Reshaping a minibinder for a DUF3219 protein

The binder covers an exposed strand edge and the adjoining, partly aromatic sheet face of a DUF3219 domain-containing protein from Bacillales. Its third strand runs along that edge, and its first helix lies over the face.

Target sequence: MAEELILDGHTIKLDDYEESLMDGLRKLSVRFQVTSEEYHDIAVLLYKETFQVSVPERNLLFEGKIVQYFTSLTNLYQEGQTGDYYLTLLEIAGEGSQK

Starting binder: GLEEFVEEAISLLEEVKEEPENYKVEAIKEEREKGTDYRIIVDGINIFEAYRSYGDDPDPPFDFDPDEEFEDQEEKLDYLIEKLKDLLEKIQNQ

This is the structural model for those sequences.
């Protein structure tokens, strides 16, 4: 299973990774944790909506967009917020680059 | 994957429902530049969030009515749990 996802040069350590095709386009579903220190940078990153997506262990490199994401805290009463993210990315169709 | 994620959120709200008067539960819908964000907050802690981009048909979908009125916290919790269970059912039927 892939353990790293790179979005516009930002490396995210993954807890879970799923890869599939949707109408011939790459679809990634990943789970990762974000510490309170990382939260602002991740929020800013996800606000971009589109990225150069890289998964080096899978030799994947494509332009992708956010379809949706979910977050859930793993500890209701813990100080210094920590979040779990489930993020779904879909390859943006490009001319002459369809897989 | 996502099924377990949703199940954990349901379990947490069921625990809150055991003593609903001890918690402040909020459901927030926010329109952003490129999508809609839905959050469930318990005592100021974001315990579940779903974001959907505009123009896509997300699978599975999740939403709730932010203007829904409830008689008490237990009714609000029942509503939110129902929405999460609907999401879970859609995940399980894919």
């Amino acid at each position: 299973m892939a353990e790293e996802l790179i979005l516009d040069g930002h490396t995210i350590k993954l807890d879970d990774y799923e890869e599939s095709l949707m109408d011939g386009l790459r679809k990634l579903s990943v789970r990762f944790q974000v510490t309170s220190e990382e939260y602002h940078d991740i929020a800013v990153l996800l606000y971009k909506e589109t990225f150069q997506v890289s998964v080096p262990e899978r030799n994947l490199l494509f332009e992708g967009k956010i379809v949706q994401y979910f977050t859930s805290l793993t500890n209701l009463y813990q100080e210094g917020q920590t979040g779990d993210y489930y993020l779904t990315l879909l390859e943006i169709a490009g001319e002459g680059s369809q897989k | 994957g996502l099924e377990e994620f949703v199940e954990e959120a349901i379990s947490l709200l069921e625990e809150v429902k055991e003593e609903p008067e001890n918690y402040k539960v909020e459901a927030i819908k926010e329109e952003r530049e490129k999508g809609t964000d839905y959050r469930i907050i318990v005592d100021g802690i974001n315990i579940f969030e779903a974001y959907r981009s505009y123009g896509d048909d997300p699978d599975p979908p999740f939403d709730f009515d932010p203007d829904e009125e409830f008689e008490d916290q237990e009714e609000k919790l029942d509503y939110l749990i129902e929405k999460l269970k609907d999401l879970l059912e859609k995940i399980q039927n894919q």

All structures and binding outcomes here are computed, and none has been tested experimentally. Each mutant is made from, and compared with, the template, meaning the best design so far. Residues belong to the binder unless marked as the target's.

Problem 1. Loop residue D56 forms a salt bridge with target K65. Would D56E be preferred over the starting template?

Solution. Yes, it is predicted to bind better and becomes the template. The longer glutamate keeps the bridge and rests against target K65 and V67, while S53 loses a hydrogen bond. These contacts alone may not explain the gain.

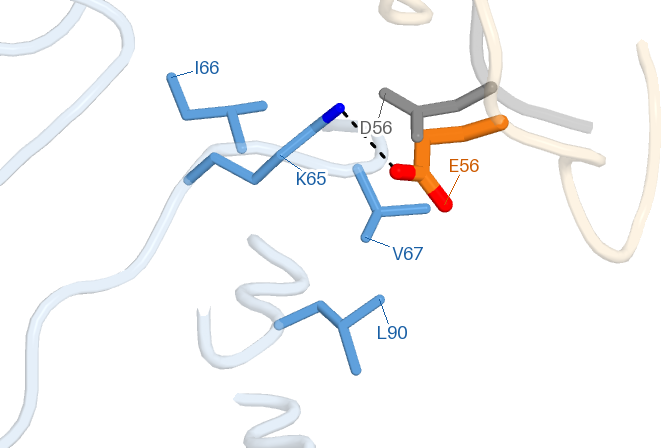
D56E near target K65 and V67, with the old side chain gray, the new one orange and target residues blue. In every panel, a dashed line is a polar contact in that particular model; some don't hold up in repeat predictions, and the text doesn't count them.

Problem 2. Helix residue F5 touches target F70, T71, S72 and D84; strand residue I47 grazes target T71 through T74. Determine whether F5I with I47T retains, exceeds or falls short of the template's binding.

Solution. Predicted binding exceeds it, and both mutations carry forward. I5 adds contacts with target Y85 and Y86, and T47 pairs backbones with target L73. Better helix seating or strand pairing could be responsible; neither mutation can be credited alone.

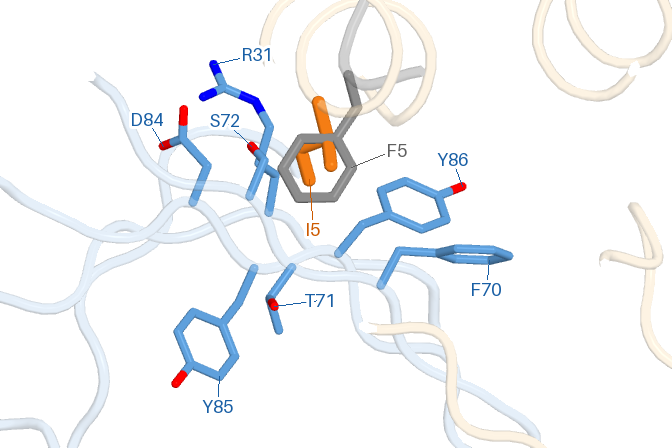
F5I among target F70, S72, D84 and Y86.

Problem 3. Helix residue E8 hydrogen-bonds to target S72 near the like-charged target D84, and loop residue D43 bonds to target Y77. True or false: E8G with D43E would outperform the template.

Solution. False, it is predicted to underperform. G8 makes no steady contact, and E43 touches target Y77 without bonding. The lost bonds or glycine's poor helix propensity may contribute.

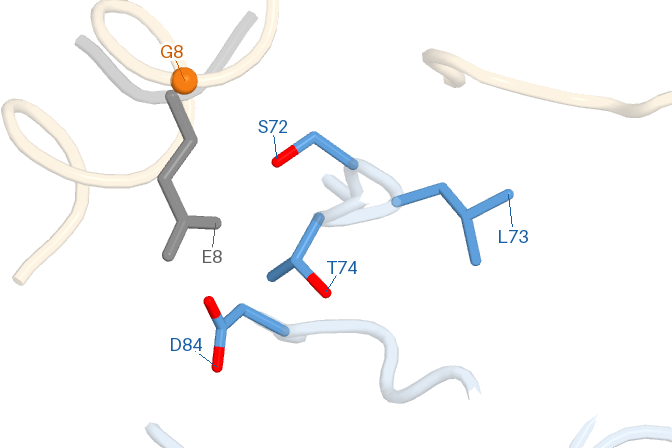
E8G near target S72 and D84.

Problem 4. The backbone of loop residue D59 hydrogen-bonds to target Q68. Would D59N be preferred over the template?

Solution. No, neither is predicted to bind better. The bond persists, presumably because it does not need the side chain's charge.

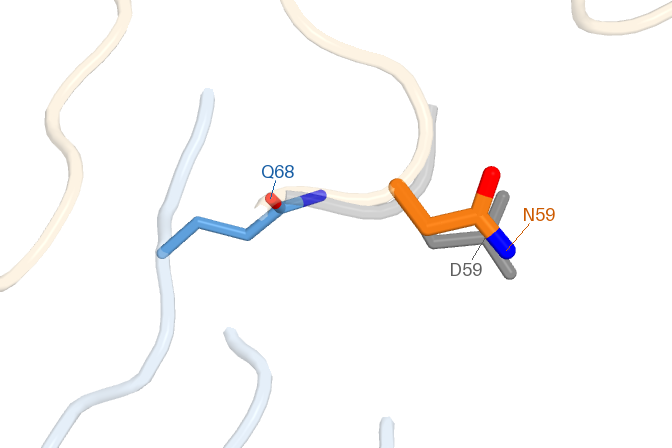
D59N beside target Q68.

Problem 5. Helix residue E4 forms a salt bridge with target R31. Strand residue Y51 lies against target E49, I66 and Y69, hydrogen-bonding to that glutamate. Does E4D with Y51V retain, exceed or fall short of the template's binding?

Solution. It falls far short in the prediction. D4 loses the bridge, and V51 keeps only its packing and backbone pairing with target Y69. Both side chains may be too short, though their effects cannot be separated.

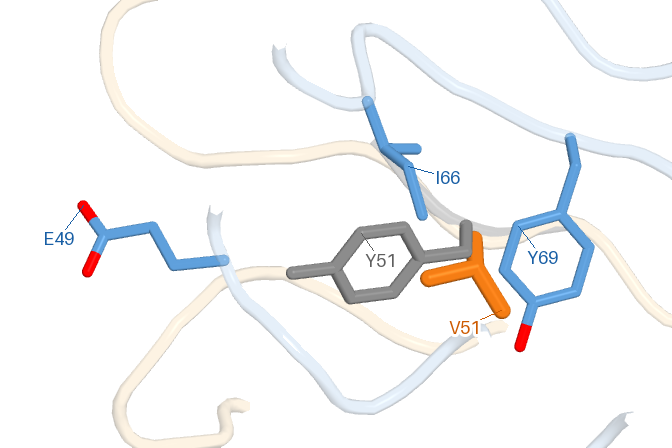
Y51V with target E49, I66 and Y69.

Problem 6. I5 nestles between target F70 through S72 and target D84 through Y86. True or false: I5Q would outperform the template.

Solution. False, modeled binding is weaker. Glutamine bonds to the backbone of target D84 but loses contact with target F70, suggesting that this site prefers hydrophobic packing.

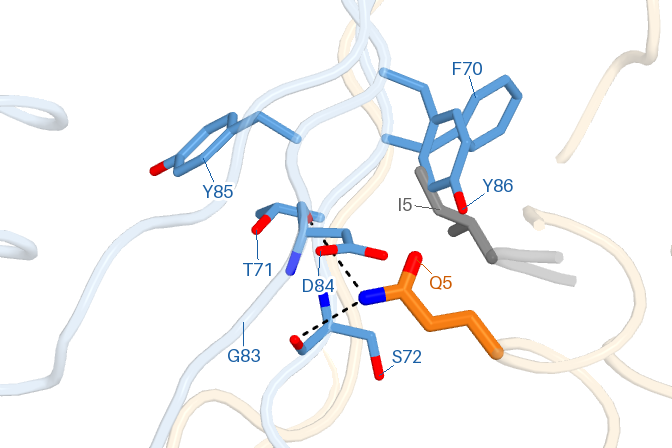
I5Q among target F70, D84 and Y86.

Problem 7. D59 meets target Q68 through a backbone hydrogen bond. Would D59E be preferred over the template?

Solution. No, their predicted binding is similar. E59 only brushes target Q68 while P58 gains contact there, so the bond seems dispensable.

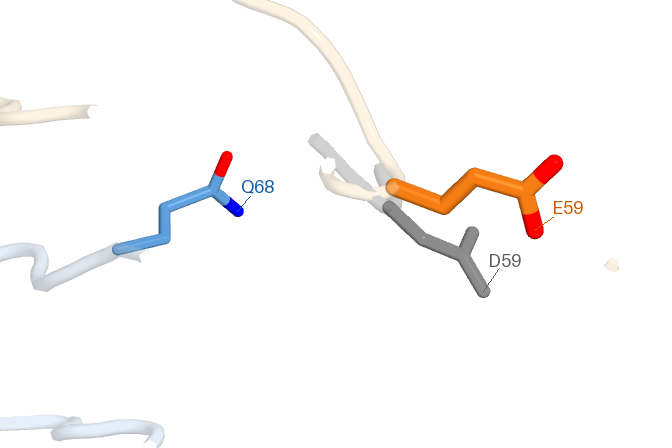
D59E beside target Q68.

Problem 8. Strand residue F48 rests on target F70. Determine whether F48S retains, exceeds or falls short of the template's binding.

Solution. Computed binding falls far short. Serine has no stable target contact, and hydrogen bonds from I5, E8 and binder E49 disappear. The ring probably both covers target F70 and supports the surrounding interface.

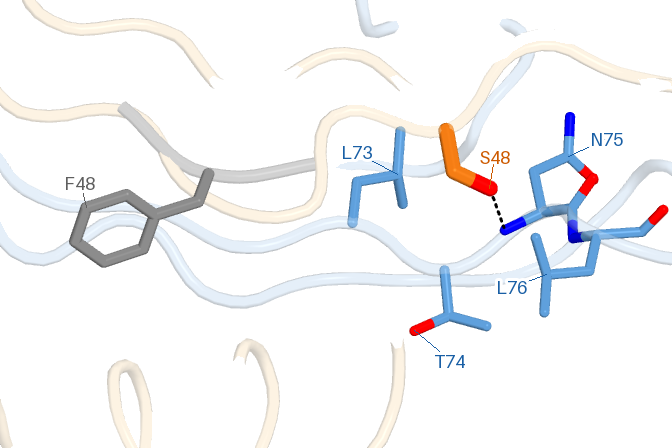
F48S, with the old binder overlaid on the new pose, near target L73 through L76.

Problem 9. E56 touches target V67 and forms a salt bridge with target K65. True or false: the reversal E56D would outperform the template.

Solution. False, the two are predicted to tie, so E56 stays. Aspartate keeps both interactions, and glutamate's earlier advantage does not reappear in this background.

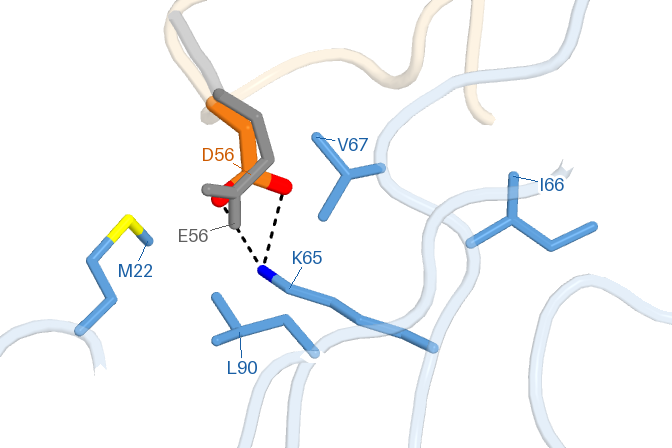
E56D near target K65 and V67.

Problem 10. Terminal G1 skims target D16, R31 and Y86. Would G1Y be preferred over the template?

Solution. No, the template is expected to bind better. Tyrosine adds packing against target D16 and R31, so the contacts do not explain the decline.

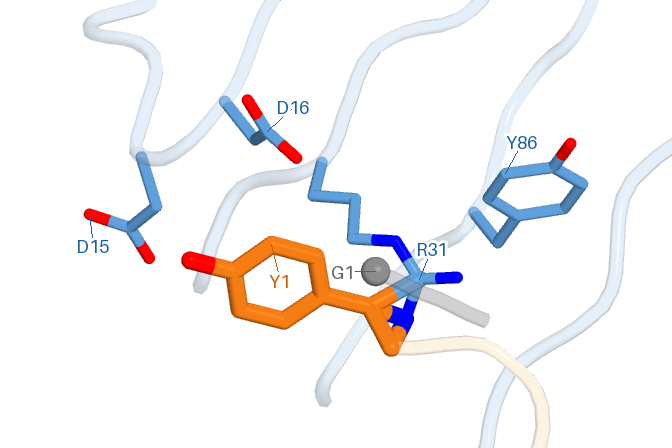
G1Y near target D16, R31 and Y86.

Problem 11. E56 lies against target K65 and V67. Does E56Y retain, exceed or fall short of the template's binding?

Solution. It is predicted to retain it. Tyrosine gives up the salt bridge, touches target M22, V67 and Q68, and hydrogen-bonds to target K27. This loop position appears tolerant.

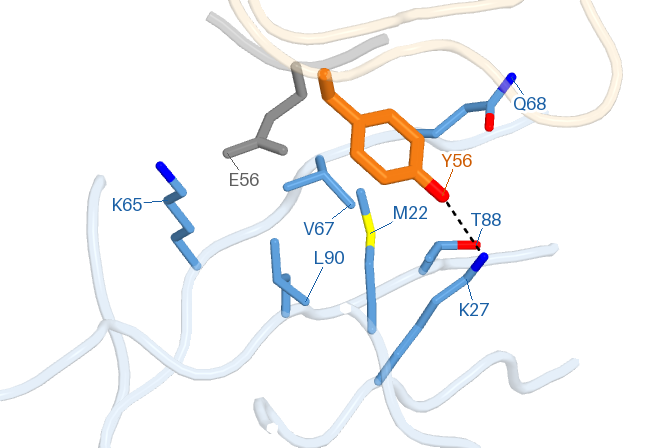
E56Y among target M22, K27, K65 and V67.

Problem 12. G1 sits loosely by target D16, R31 and Y86. True or false: G1S would outperform the template.

Solution. False, its predicted binding is poorer. Serine merely grazes target R31. Since small and large replacements both lose, glycine's flexibility may suit this terminus.

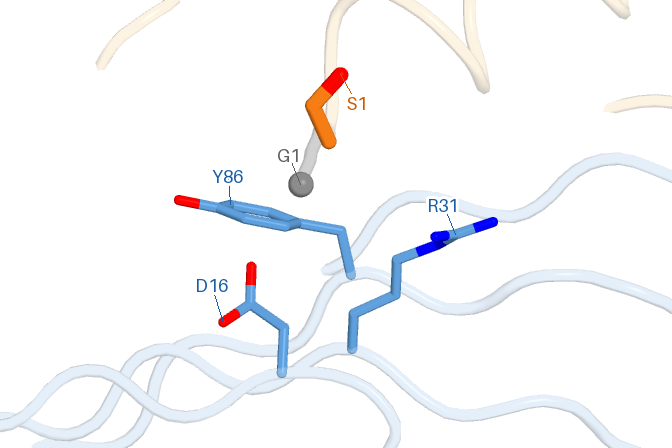
G1S near target D16, R31 and Y86.

Problem 13. E56 pairs its charge with target K65. Would E56G be preferred over the template?

Solution. No, modeled binding is about equal. Glycine makes no lasting target contact, suggesting that the salt bridge contributes little here.

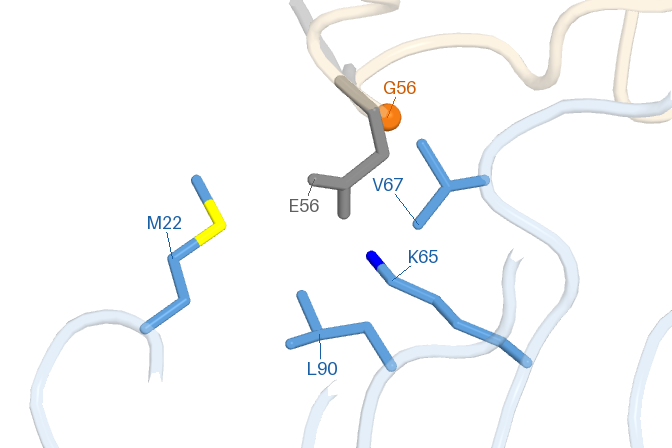
E56G near target K65 and V67.

Problem 14. On the binder's strand, E49 hydrogen-bonds to target Y69 and pairs backbones with target T71. Determine whether E49L retains, exceeds or falls short of the template's binding.

Solution. It is predicted to fall far short. Leucine preserves the pairing but loses both bonding and packing with target Y69, which likely favors a polar partner.

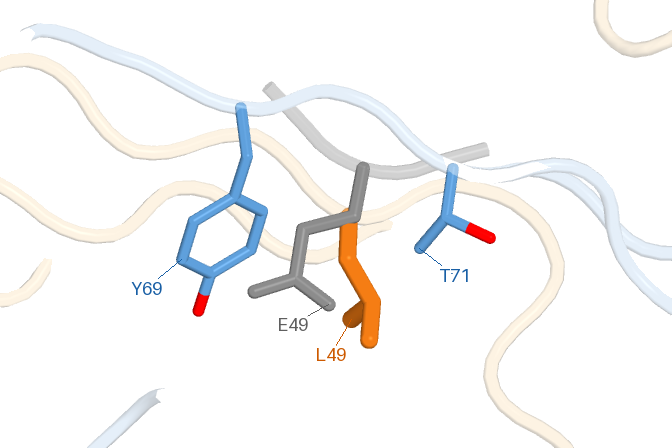
Binder E49L beside target Y69 and T71.

Problem 15. Strand residue I45 leans on target loop residues L76 and Y77. True or false: I45K would outperform the template.

Solution. False, the prediction is a tie. Lysine keeps both contacts and bonds to the backbone of target L76. Its hydrocarbon stem plausibly stands in for isoleucine.

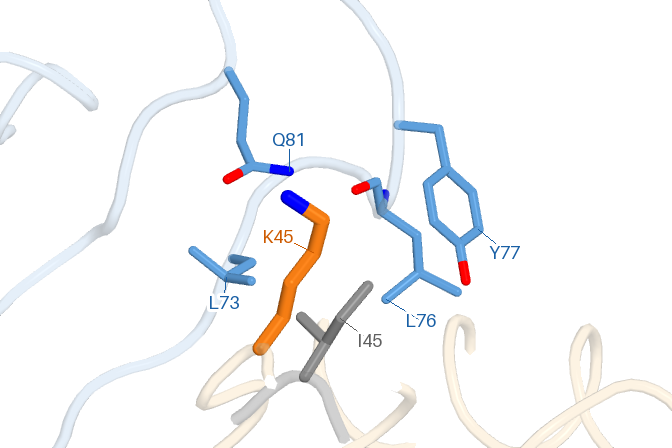
I45K near target L76 and Y77.

Problem 16. In the binder's loops, K34 touches target E49, and P60 grazes target Q68 and F70. Would K34H with P60L be preferred over the template?

Solution. No, they are expected to bind about equally. H34 keeps its contact, and L60 reaches target F70 and bonds through its backbone to target Q68. I5 loses contact with target T71 and S72, so gains and losses may cancel.

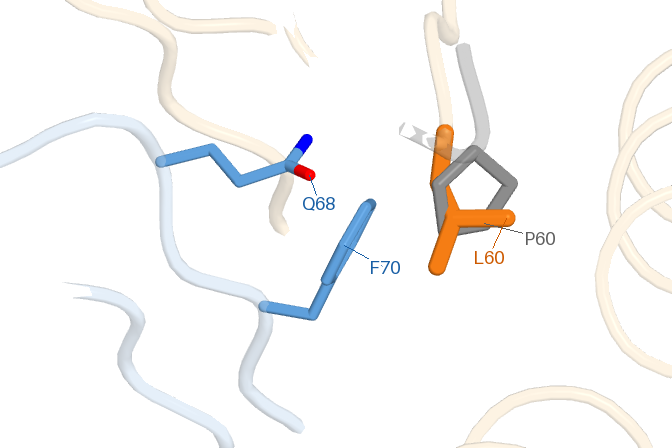
P60L beside target Q68 and F70.

Problem 17. Helix residue L2 sits against target F70 and Y86. Does L2Y retain, exceed or fall short of the template's binding?

Solution. It exceeds it in the model and becomes the template. Y2 keeps those contacts, extends to target Q68 and Y69, and hydrogen-bonds to target T88 and the backbone of target Q68. A ring tipped with a hydroxyl seems to suit this aromatic patch and its polar rim.

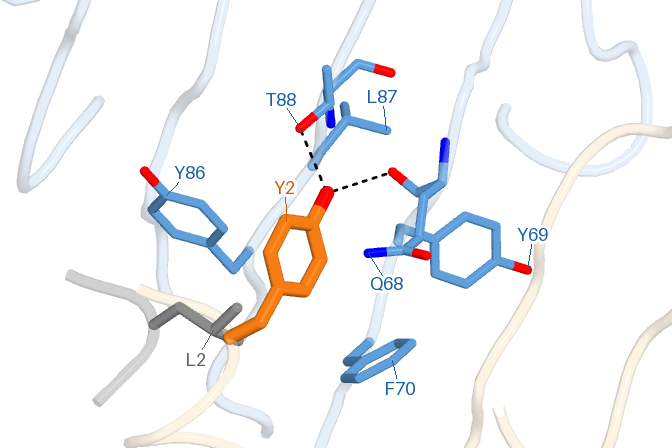
L2Y among target Q68, F70, Y86 and T88.

Problem 18. I5 still spans target F70 through S72 and target D84 through Y86. True or false: I5A would outperform the template.

Solution. False, predicted binding is far weaker. Alanine touches only target F70 and Y86, probably leaving the space between these strands underfilled.

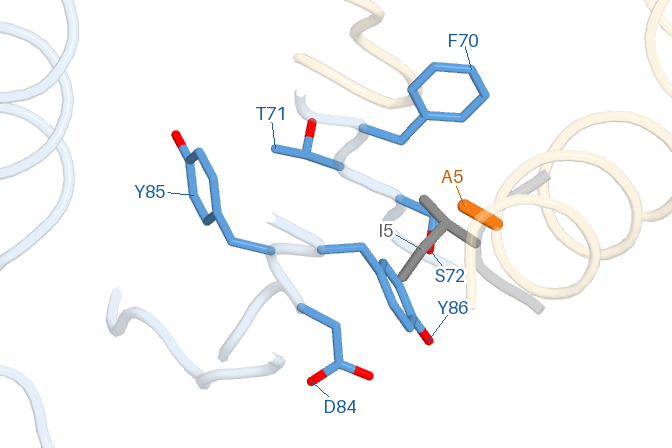
I5A among target F70, S72, D84 and Y86.

The best design overall carries L2Y, F5I, I47T and D56E, and is predicted to bind far better than the start.

Final binder: GYEEIVEEAISLLEEVKEEPENYKVEAIKEEREKGTDYRIIVDGINTFEAYRSYGEDPDPPFDFDPDEEFEDQEEKLDYLIEKLKDLLEKIQNQ

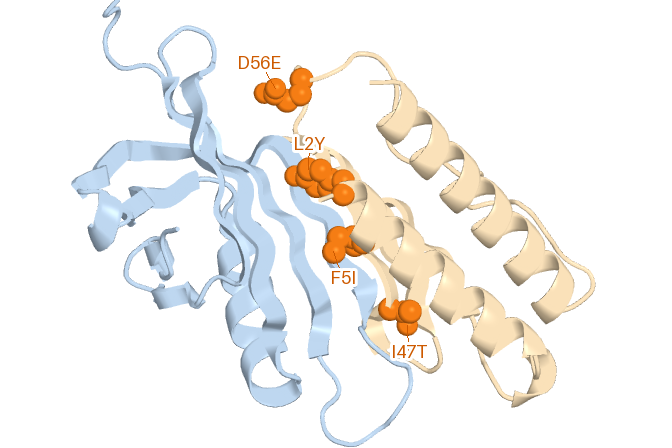
The final complex, with the target pale blue, the binder pale orange and side chains that differ from the start as orange spheres.

The predictions favor a binder that pairs its strand with the target's edge, from target V67 to L73, while covering target F70 and Y86. On the helix, they favor tyrosine at position 2 for packing and hydrogen bonding, and hydrophobic, branched isoleucine at 5. On the strand, they favor an aromatic ring at 48 and a hydrogen-bonding glutamate at 49. E4, E8, T47 and Y51 are supported only by paired mutations.

Binder positions 45, 56 and 59 appear tolerant, and extra contacts there need not improve predicted binding. The models argue against a small or polar residue at 5, serine at 48, leucine at 49, and replacing G1 with serine or tyrosine.